# A minibinder against a cyanobacterial lipoprotein

A lone histidine sits amid tyrosines and charged side chains on a patch of β-strands in our target, a lipoprotein from Cyanobacteriota.

The target sequence, which may be a single domain of the protein, is: MEPDSLPTEVILTYPRRSLGKINLDWTPQPGNYLNLEGQTYAVLERSHRYQYKLGGYQLQKIALYVQSAPNTADRSLYNGRWVVGDATCQFNAHSEIMRCAVNPDGPCDRCRHYEPSAAAG

The starting design is a 94-residue minibinder: SREFYKKARKIMKAIKNILKENPGEERKVEYKGYEIAAVYEDGELQVEIQDSNYNSLAVLILNKDNKVFVKKSDKSLSEEDKLEIIEEVKKELQ

Predicted complex (target, then binder):
């Protein structure tokens, strides 16, 4: 895919609407997931949009078709895999079945024990 | 070749006429393992042909003046293949 930071329009497939344009430093593929404003989406398809510019047609943006992902509540992505809870928290177990030891039942939103991982910030 | 562009223009004009009723709506077609997306927007038609792994193989554009441009053309996809594919897109959308 084109290597530069092309704007990516994220399009919800049903009901059809744009979720906005974002700049990504990675190229989502079908089967990957995105988090946008706290909601998770599964990437279904990608297409490329060209626009006429000085001297001809040039690639201008990527259209990324997504759907809401079920059963992603209370989970986050860690190294491309789902883990329970907030993977940015220092105490997160990075586990598909265990959140953490300090607030195992959650939620992580507004958790009084939350601490961001070191050097992540 | 000139013959390719003449034939492609005819087929793409037909696709444009179908899609102009719903501008901005991308229509998807699957044919012989290709994934094809067609959209009419801002007076122009774009038809992108992808392989089964979603690699872009060709993008055909019909501009506002009904001239055909090809912005990407993988060697695996001959001019005849492109014509066959867009003809199938036209048929599917009718």
């Amino acid at each position: 895919m084109e290597p530069d930071s092309l704007p990516t329009e994220v399009i919800l497939t049903y009901p059809r609407r744009s979720l906005g344009k974002i700049n990504l430093d990675w190229t989502p593929q079908p089967g990957n997931y995105l988090n946008l404003e706290g909601q998770t989406y599964a990437v279904l398809e990608r297409s490329h949009r060209y626009q006429y510019k000085l001297g001809g047609y040039q690639l201008q943006k990527i259209a990324l078709y997504v759907q809401s992902a079920p059963n992603t509540a209370d989970r986050s992505l860690y190294n491309g895999r789902w883990v329970v809870g907030d993977a940015t928290c220092q105490f997160n177990a990075h586990s598909e079945i265990m959140r953490c030891a300090v607030n195992p039942d959650g939620p992580c939103d507004r958790c009084r024990h939350y601490e961001p991982s070191a050097a992540a910030g | 070749s000139r013959e390719f562009y003449k034939k492609a223009r005819k087929i793409m004009k037909a696709i444009k006429n179908i899609l102009k009723e719903n501008p901005g709506e991308e229509r998807k077609v699957e044919y012989k393992g290709y994934e094809i997306a067609a959209v009419y927007e801002d007076g122009e038609l774009q038809v992108e042909i992808q392989d089964s792994n979603y690699n872009s193989l060709a993008v055909l554009i019909l501009n506002k003046d009904n001239k055909v441009f090809v912005k990407k053309s993988d060697k695996s996809l001959s001019e005849e293949d492109k014509l066959e594919i867009i003809e199938e897109v036209k048929k599917e959308l009718q």

All the structures and binding effects described here are computed rather than measured. Each design carries one mutation and is compared with its parent, the best design up to that point.

## Around target Y50 and Y57

K71P, in a binder loop, is predicted to strengthen binding greatly. The starting design has no reliable placement on the target, whereas this one docks with the proline against target Y50 and Y57. Proline rings sit well on aromatic faces and also stiffen loops, so both effects may contribute. This design becomes the parent.

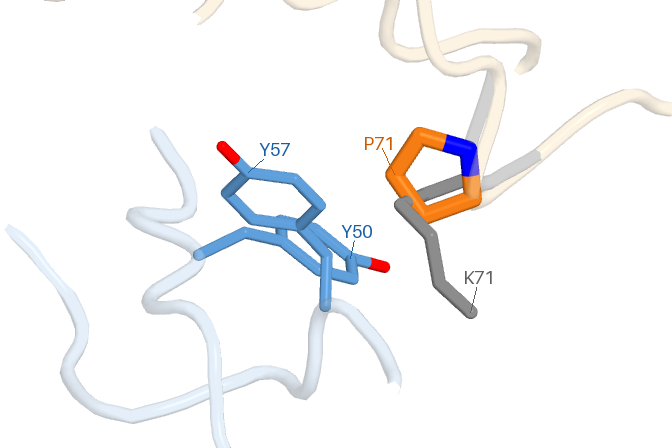
K71P beside target Y50 and Y57, with the old side chain in gray, the new one in orange and target residues in blue. Only one of the repeated predictions is pictured each time, with dashes for its possible hydrogen bonds; some don't hold up in repeat predictions, and the text doesn't count them.

E44R, on the binder's third strand, is expected to reduce affinity sharply. The glutamate lies against target Y57 and hydrogen-bonds to it; with arginine, the model finds no convincing complex. The tyrosine may need a hydrogen-bond acceptor here, which arginine's side chain cannot supply.

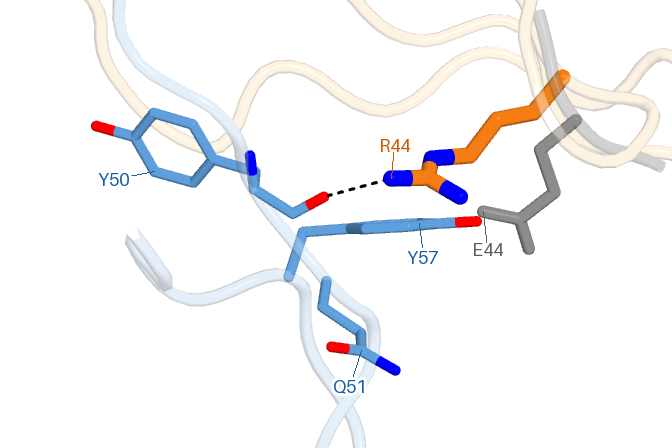
E44R with target Y50, Q51 and Y57.

K72N, next to the binder's new proline, comes out behind in the prediction. Both side chains only graze target Y50, so the local contacts explain little. Elsewhere, the salt bridge from binder E41 to target R49 disappears, which may be the cost.

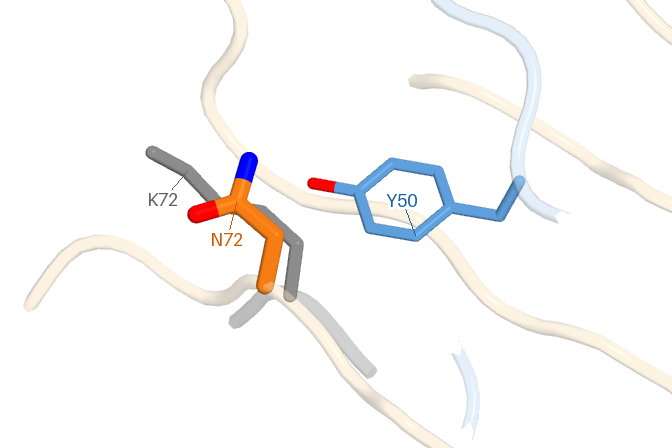
K72N near target Y50.

The calculation strongly disfavors N63F, on the binder's fourth strand. Asparagine merely brushes target Y57, yet with phenylalanine the docking becomes uncertain. So faint a contact does not account for so large an effect.

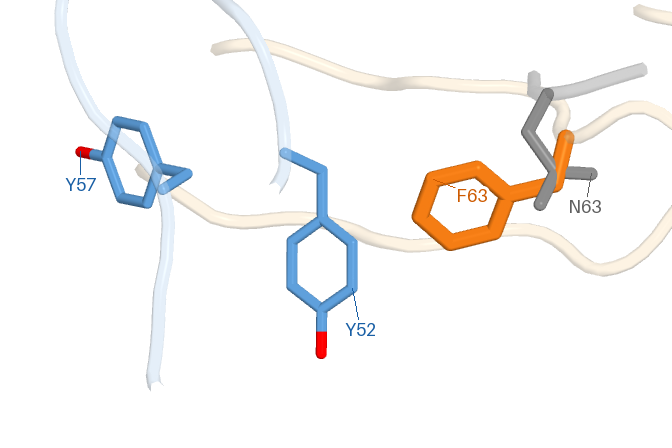
N63F with target Y52 and Y57.

## Target H48 and R49, and an outlying binder helix

E41W, on the binder's second strand, is predicted to weaken binding. Glutamate forms a salt bridge with target R49, while tryptophan finds no lasting partner. The mutation appears to give up a charge pair for nothing in return.

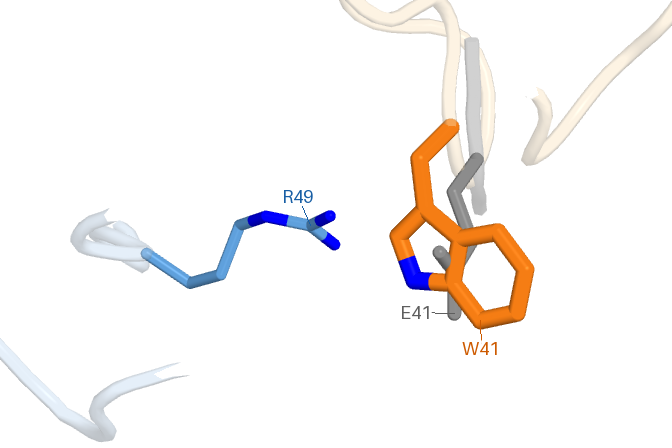
E41W near target R49.

On the binder's third strand, E48H is expected to reduce affinity. The glutamate rests against target H48 and hydrogen-bonds to both its side chain and its backbone. The new histidine keeps the packing and the side-chain bond but loses the backbone bond. Binder E26 also lets go of target S47 and Y65, and binder Q50 of the target R46 backbone, suggesting that the disturbance spreads along the interface.

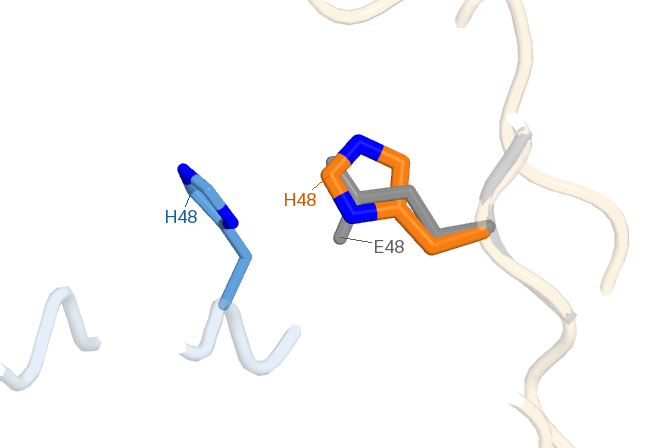
Binder E48H at target H48, with the old binder laid onto the new pose.

D81T, in the binder's second helix, leaves predicted binding essentially unchanged. Neither residue is in steady contact with the target, which fits a neutral result. The parent keeps its aspartate.

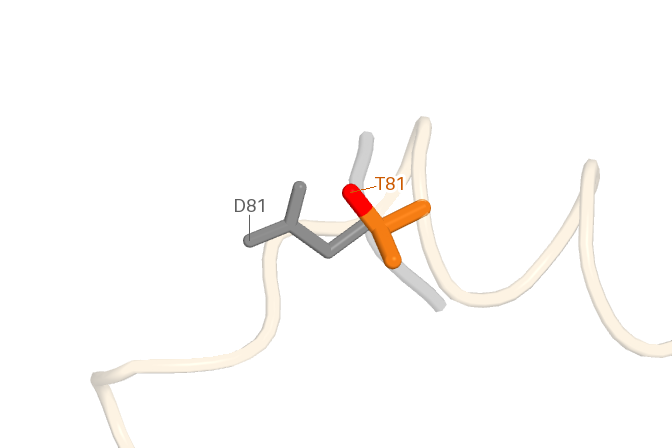
D81T, with no target residue close enough to draw.

E48Q comes out far behind in the prediction. Glutamine has nearly the shape of glutamate, but the hydrogen-bonded arrangement around target H48 gives way to a complex the model cannot place with confidence. The negative charge, or an end group made only of acceptors, probably matters here.

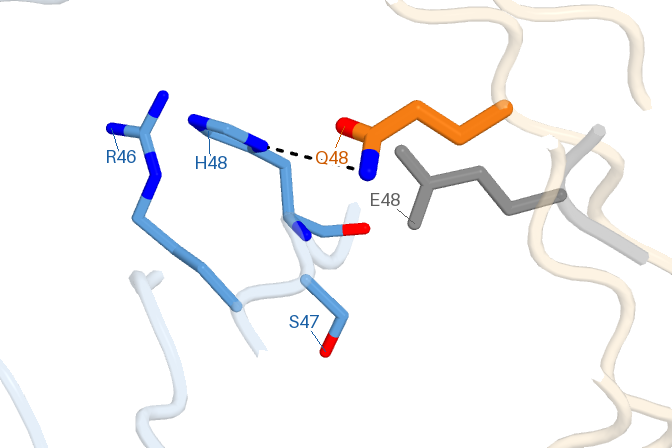
E48Q with target R46, S47 and H48.

## The binder's third and fourth strands

N63V is predicted to weaken binding severely. As with phenylalanine, a glancing contact with target Y57 is replaced by no dependable docking at all. Since small and large hydrophobic residues fare alike, the asparagine may support the binder's own local structure, though the contacts do not show this.

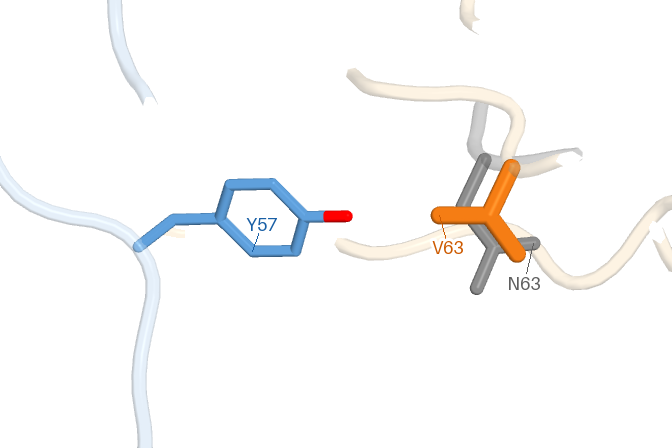
N63V near target Y57.

E48F is disfavored by the calculation. The ring lies against target H48 and Y50 but cannot make glutamate's hydrogen bonds. Binder Y54 and F69 pick up contacts with target Q29 and Y52 respectively, while binder E26 loses target S47 and Y65, and binder Q46 no longer leans on target R49. The added packing apparently does not repay these losses.

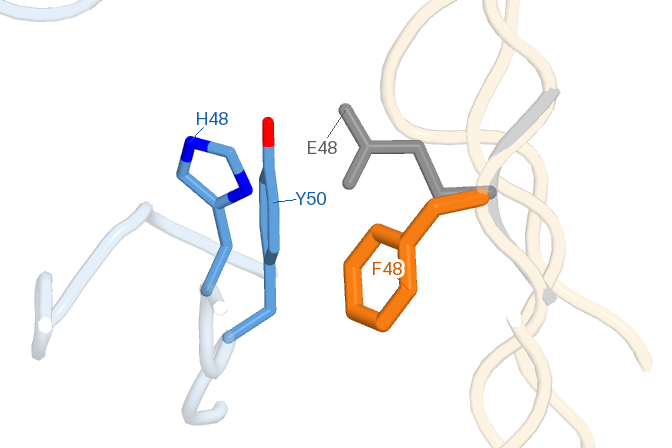
E48F with target H48 and Y50, the old binder superimposed on the new pose.

Q46I, on the third strand, is expected to reduce affinity greatly. The glutamine hydrogen-bonds to the backbone of target H48 and Y50 and lies along R49 between them. Isoleucine's side chain cannot make those bonds, a likely reason why no well-defined complex emerges.

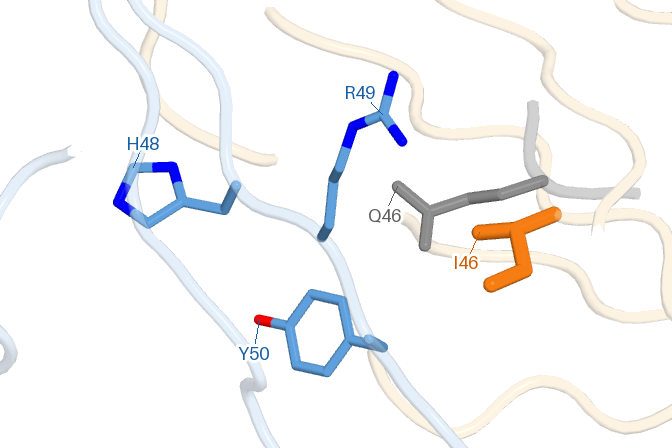
Q46I with target H48, R49 and Y50.

E44F falls far behind the parent in the prediction. An aromatic ring could in principle stack on target Y57, but it removes glutamate's hydrogen bond to that residue, and the binder's placement becomes unreliable. This again suggests that the polar interaction matters.

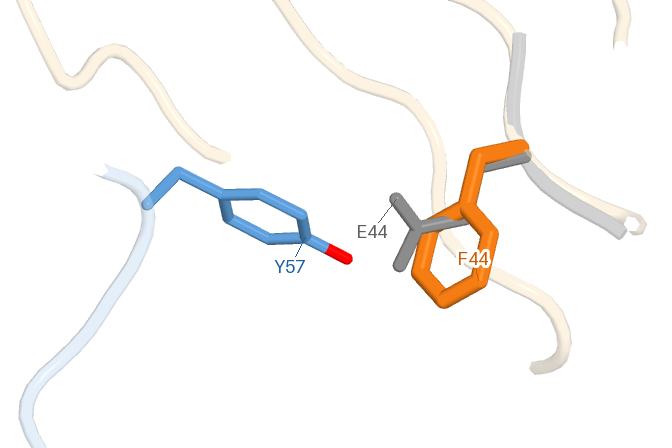
E44F beside target Y57.

## The flank at target E45 and Y65

E26L, in a binder loop, is predicted to strengthen binding. Glutamate hydrogen-bonds to target S47, pairs with R49 and touches Y65. Leucine gives up the polar contacts and nestles against target E45 and Y65, while binder P23 gains a backbone hydrogen bond to target R16. A nonpolar side chain may suit the tyrosine ring better, and it removes a negative charge near target E45. The mutation joins K71P in the parent.

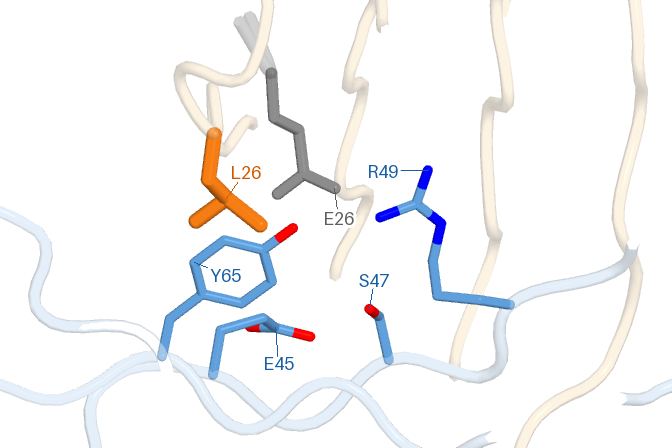
E26L among target E45, S47, R49 and Y65.

## Packing beside target Y50 and Y57

V59Y, on the binder's fourth strand, is heavily disfavored by the calculation. Valine sits against target Y50; tyrosine reaches target H48 as well, but binder K28 loses its packing against target E45. The larger ring may crowd the interface despite touching more of it.

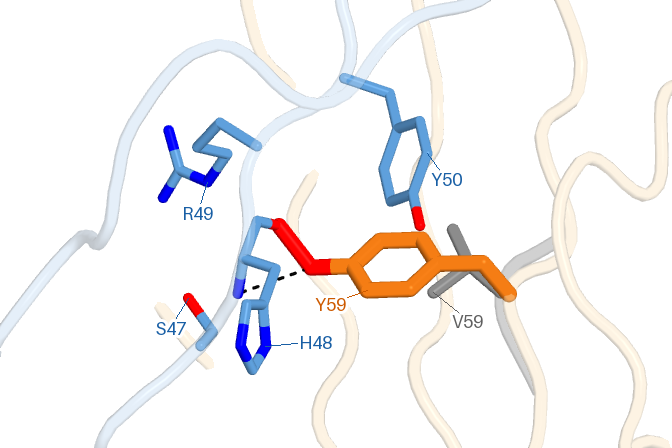
V59Y with target S47, H48, R49 and Y50.

E44I is expected to reduce affinity. Isoleucine only skims target Y57, without glutamate's hydrogen bond, and the salt bridge between binder E41 and target R49 is lost too. Like arginine and phenylalanine, it offers the tyrosine no side-chain acceptor.

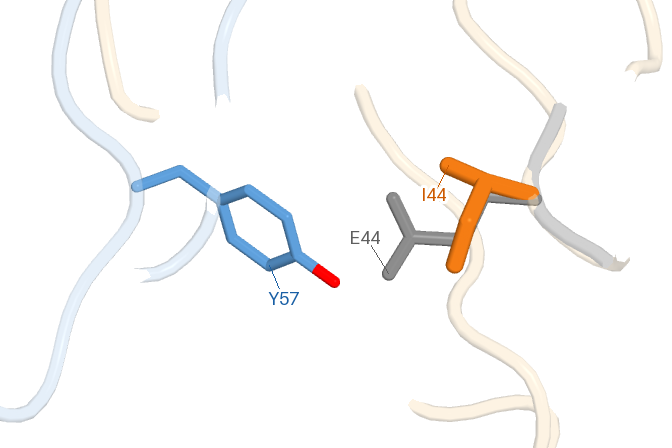
E44I beside target Y57.

I61T, on the binder's fourth strand, comes out behind in the prediction. Both residues lie against target Y57, and threonine even adds a hydrogen bond to it, but binder E44 loses its packing on the same tyrosine. Nonpolar coverage from this position seems worth more than the extra bond.

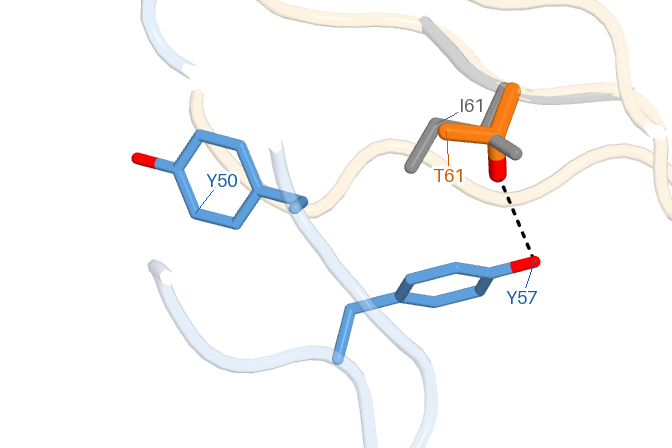
I61T with target Y50 and Y57.

## Around target S47

E48D is predicted to weaken binding. Aspartate keeps the charge and the hydrogen bonds to target H48, but lacks the contact that glutamate makes with target S47 in this parent. New contacts from binder N53 to target Q29 and from binder S56 to target H48 do not compensate. Taken with histidine, glutamine and phenylalanine, this suggests that the position needs both a carboxylate and glutamate's reach.

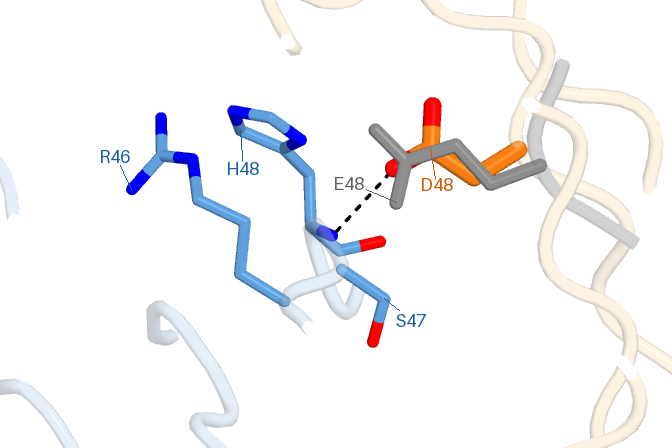
E48D with target R46, S47 and H48.

A37L, on the binder's second strand, is expected to enhance affinity. Alanine touches only target E45, whereas leucine extends to S47 as well, plausibly filling spare room. Binder E48 gains a hydrogen bond to target S47, and binder S56 settles against target H48. These gains seem to outweigh the loss of binder K28's packing against target E45 and the approach of binder E35 to that like charge. The mutation is kept.

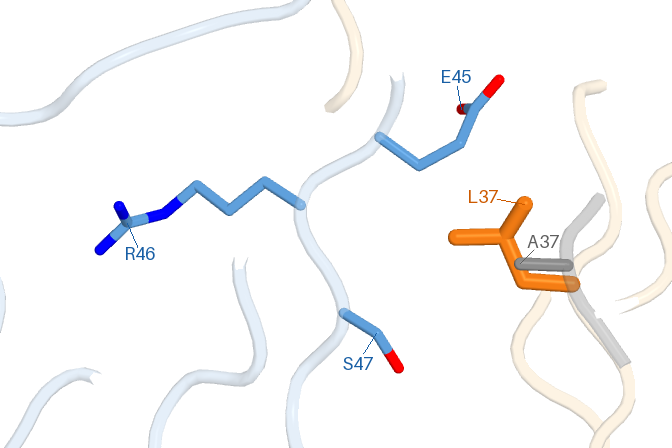
A37L with target E45, R46 and S47.

## What the target wants from a binder

The best design of the series combines K71P, E26L and A37L. It comes out far ahead of the start in the prediction, with a confidently modelled interface.

Its sequence is: SREFYKKARKIMKAIKNILKENPGELRKVEYKGYEILAVYEDGELQVEIQDSNYNSLAVLILNKDNKVFVPKSDKSLSEEDKLEIIEEVKKELQ

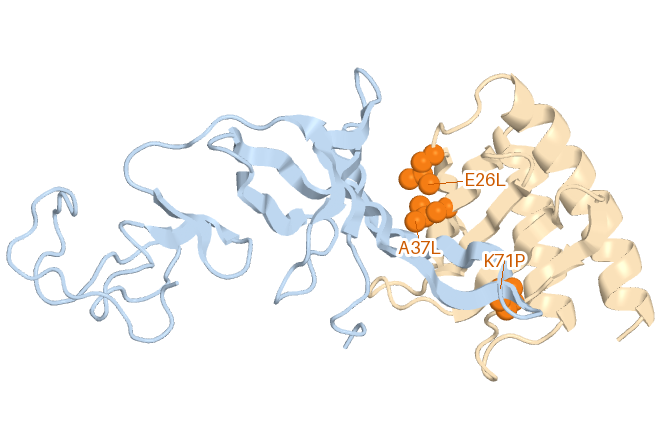
The whole final complex, with the target in pale blue, the binder in pale orange and side chains that differ from the start as orange spheres.

The predictions favor a polar center on the binder's third strand. Binder E44 hydrogen-bonds to target Y57, Q46 to the backbone of target H48 and Y50, and E48 to target S47 and H48. Every replacement tried at these positions is predicted to weaken binding, even the conservative E48Q and E48D. Binder Q50 continues the row by bonding to the backbone of target R46, and binder K28 forms a salt bridge with target E45, though neither is varied here.

On either side, the calculation favors nonpolar side chains of moderate size. Binder P71, V59 and I61 cover the surface formed by target Y50 and Y57, while leucines at binder positions 26 and 37 fit against the patch of target E45, S47 and Y65.

The predictions argue against trading the central hydrogen bonds for hydrophobic bulk, putting a large ring at binder position 59, or making position 61 small and polar. They also favor retaining binder E41, N63 and K72, although none is a steady contact in the final model. Added packing is favored where it leaves the polar center intact.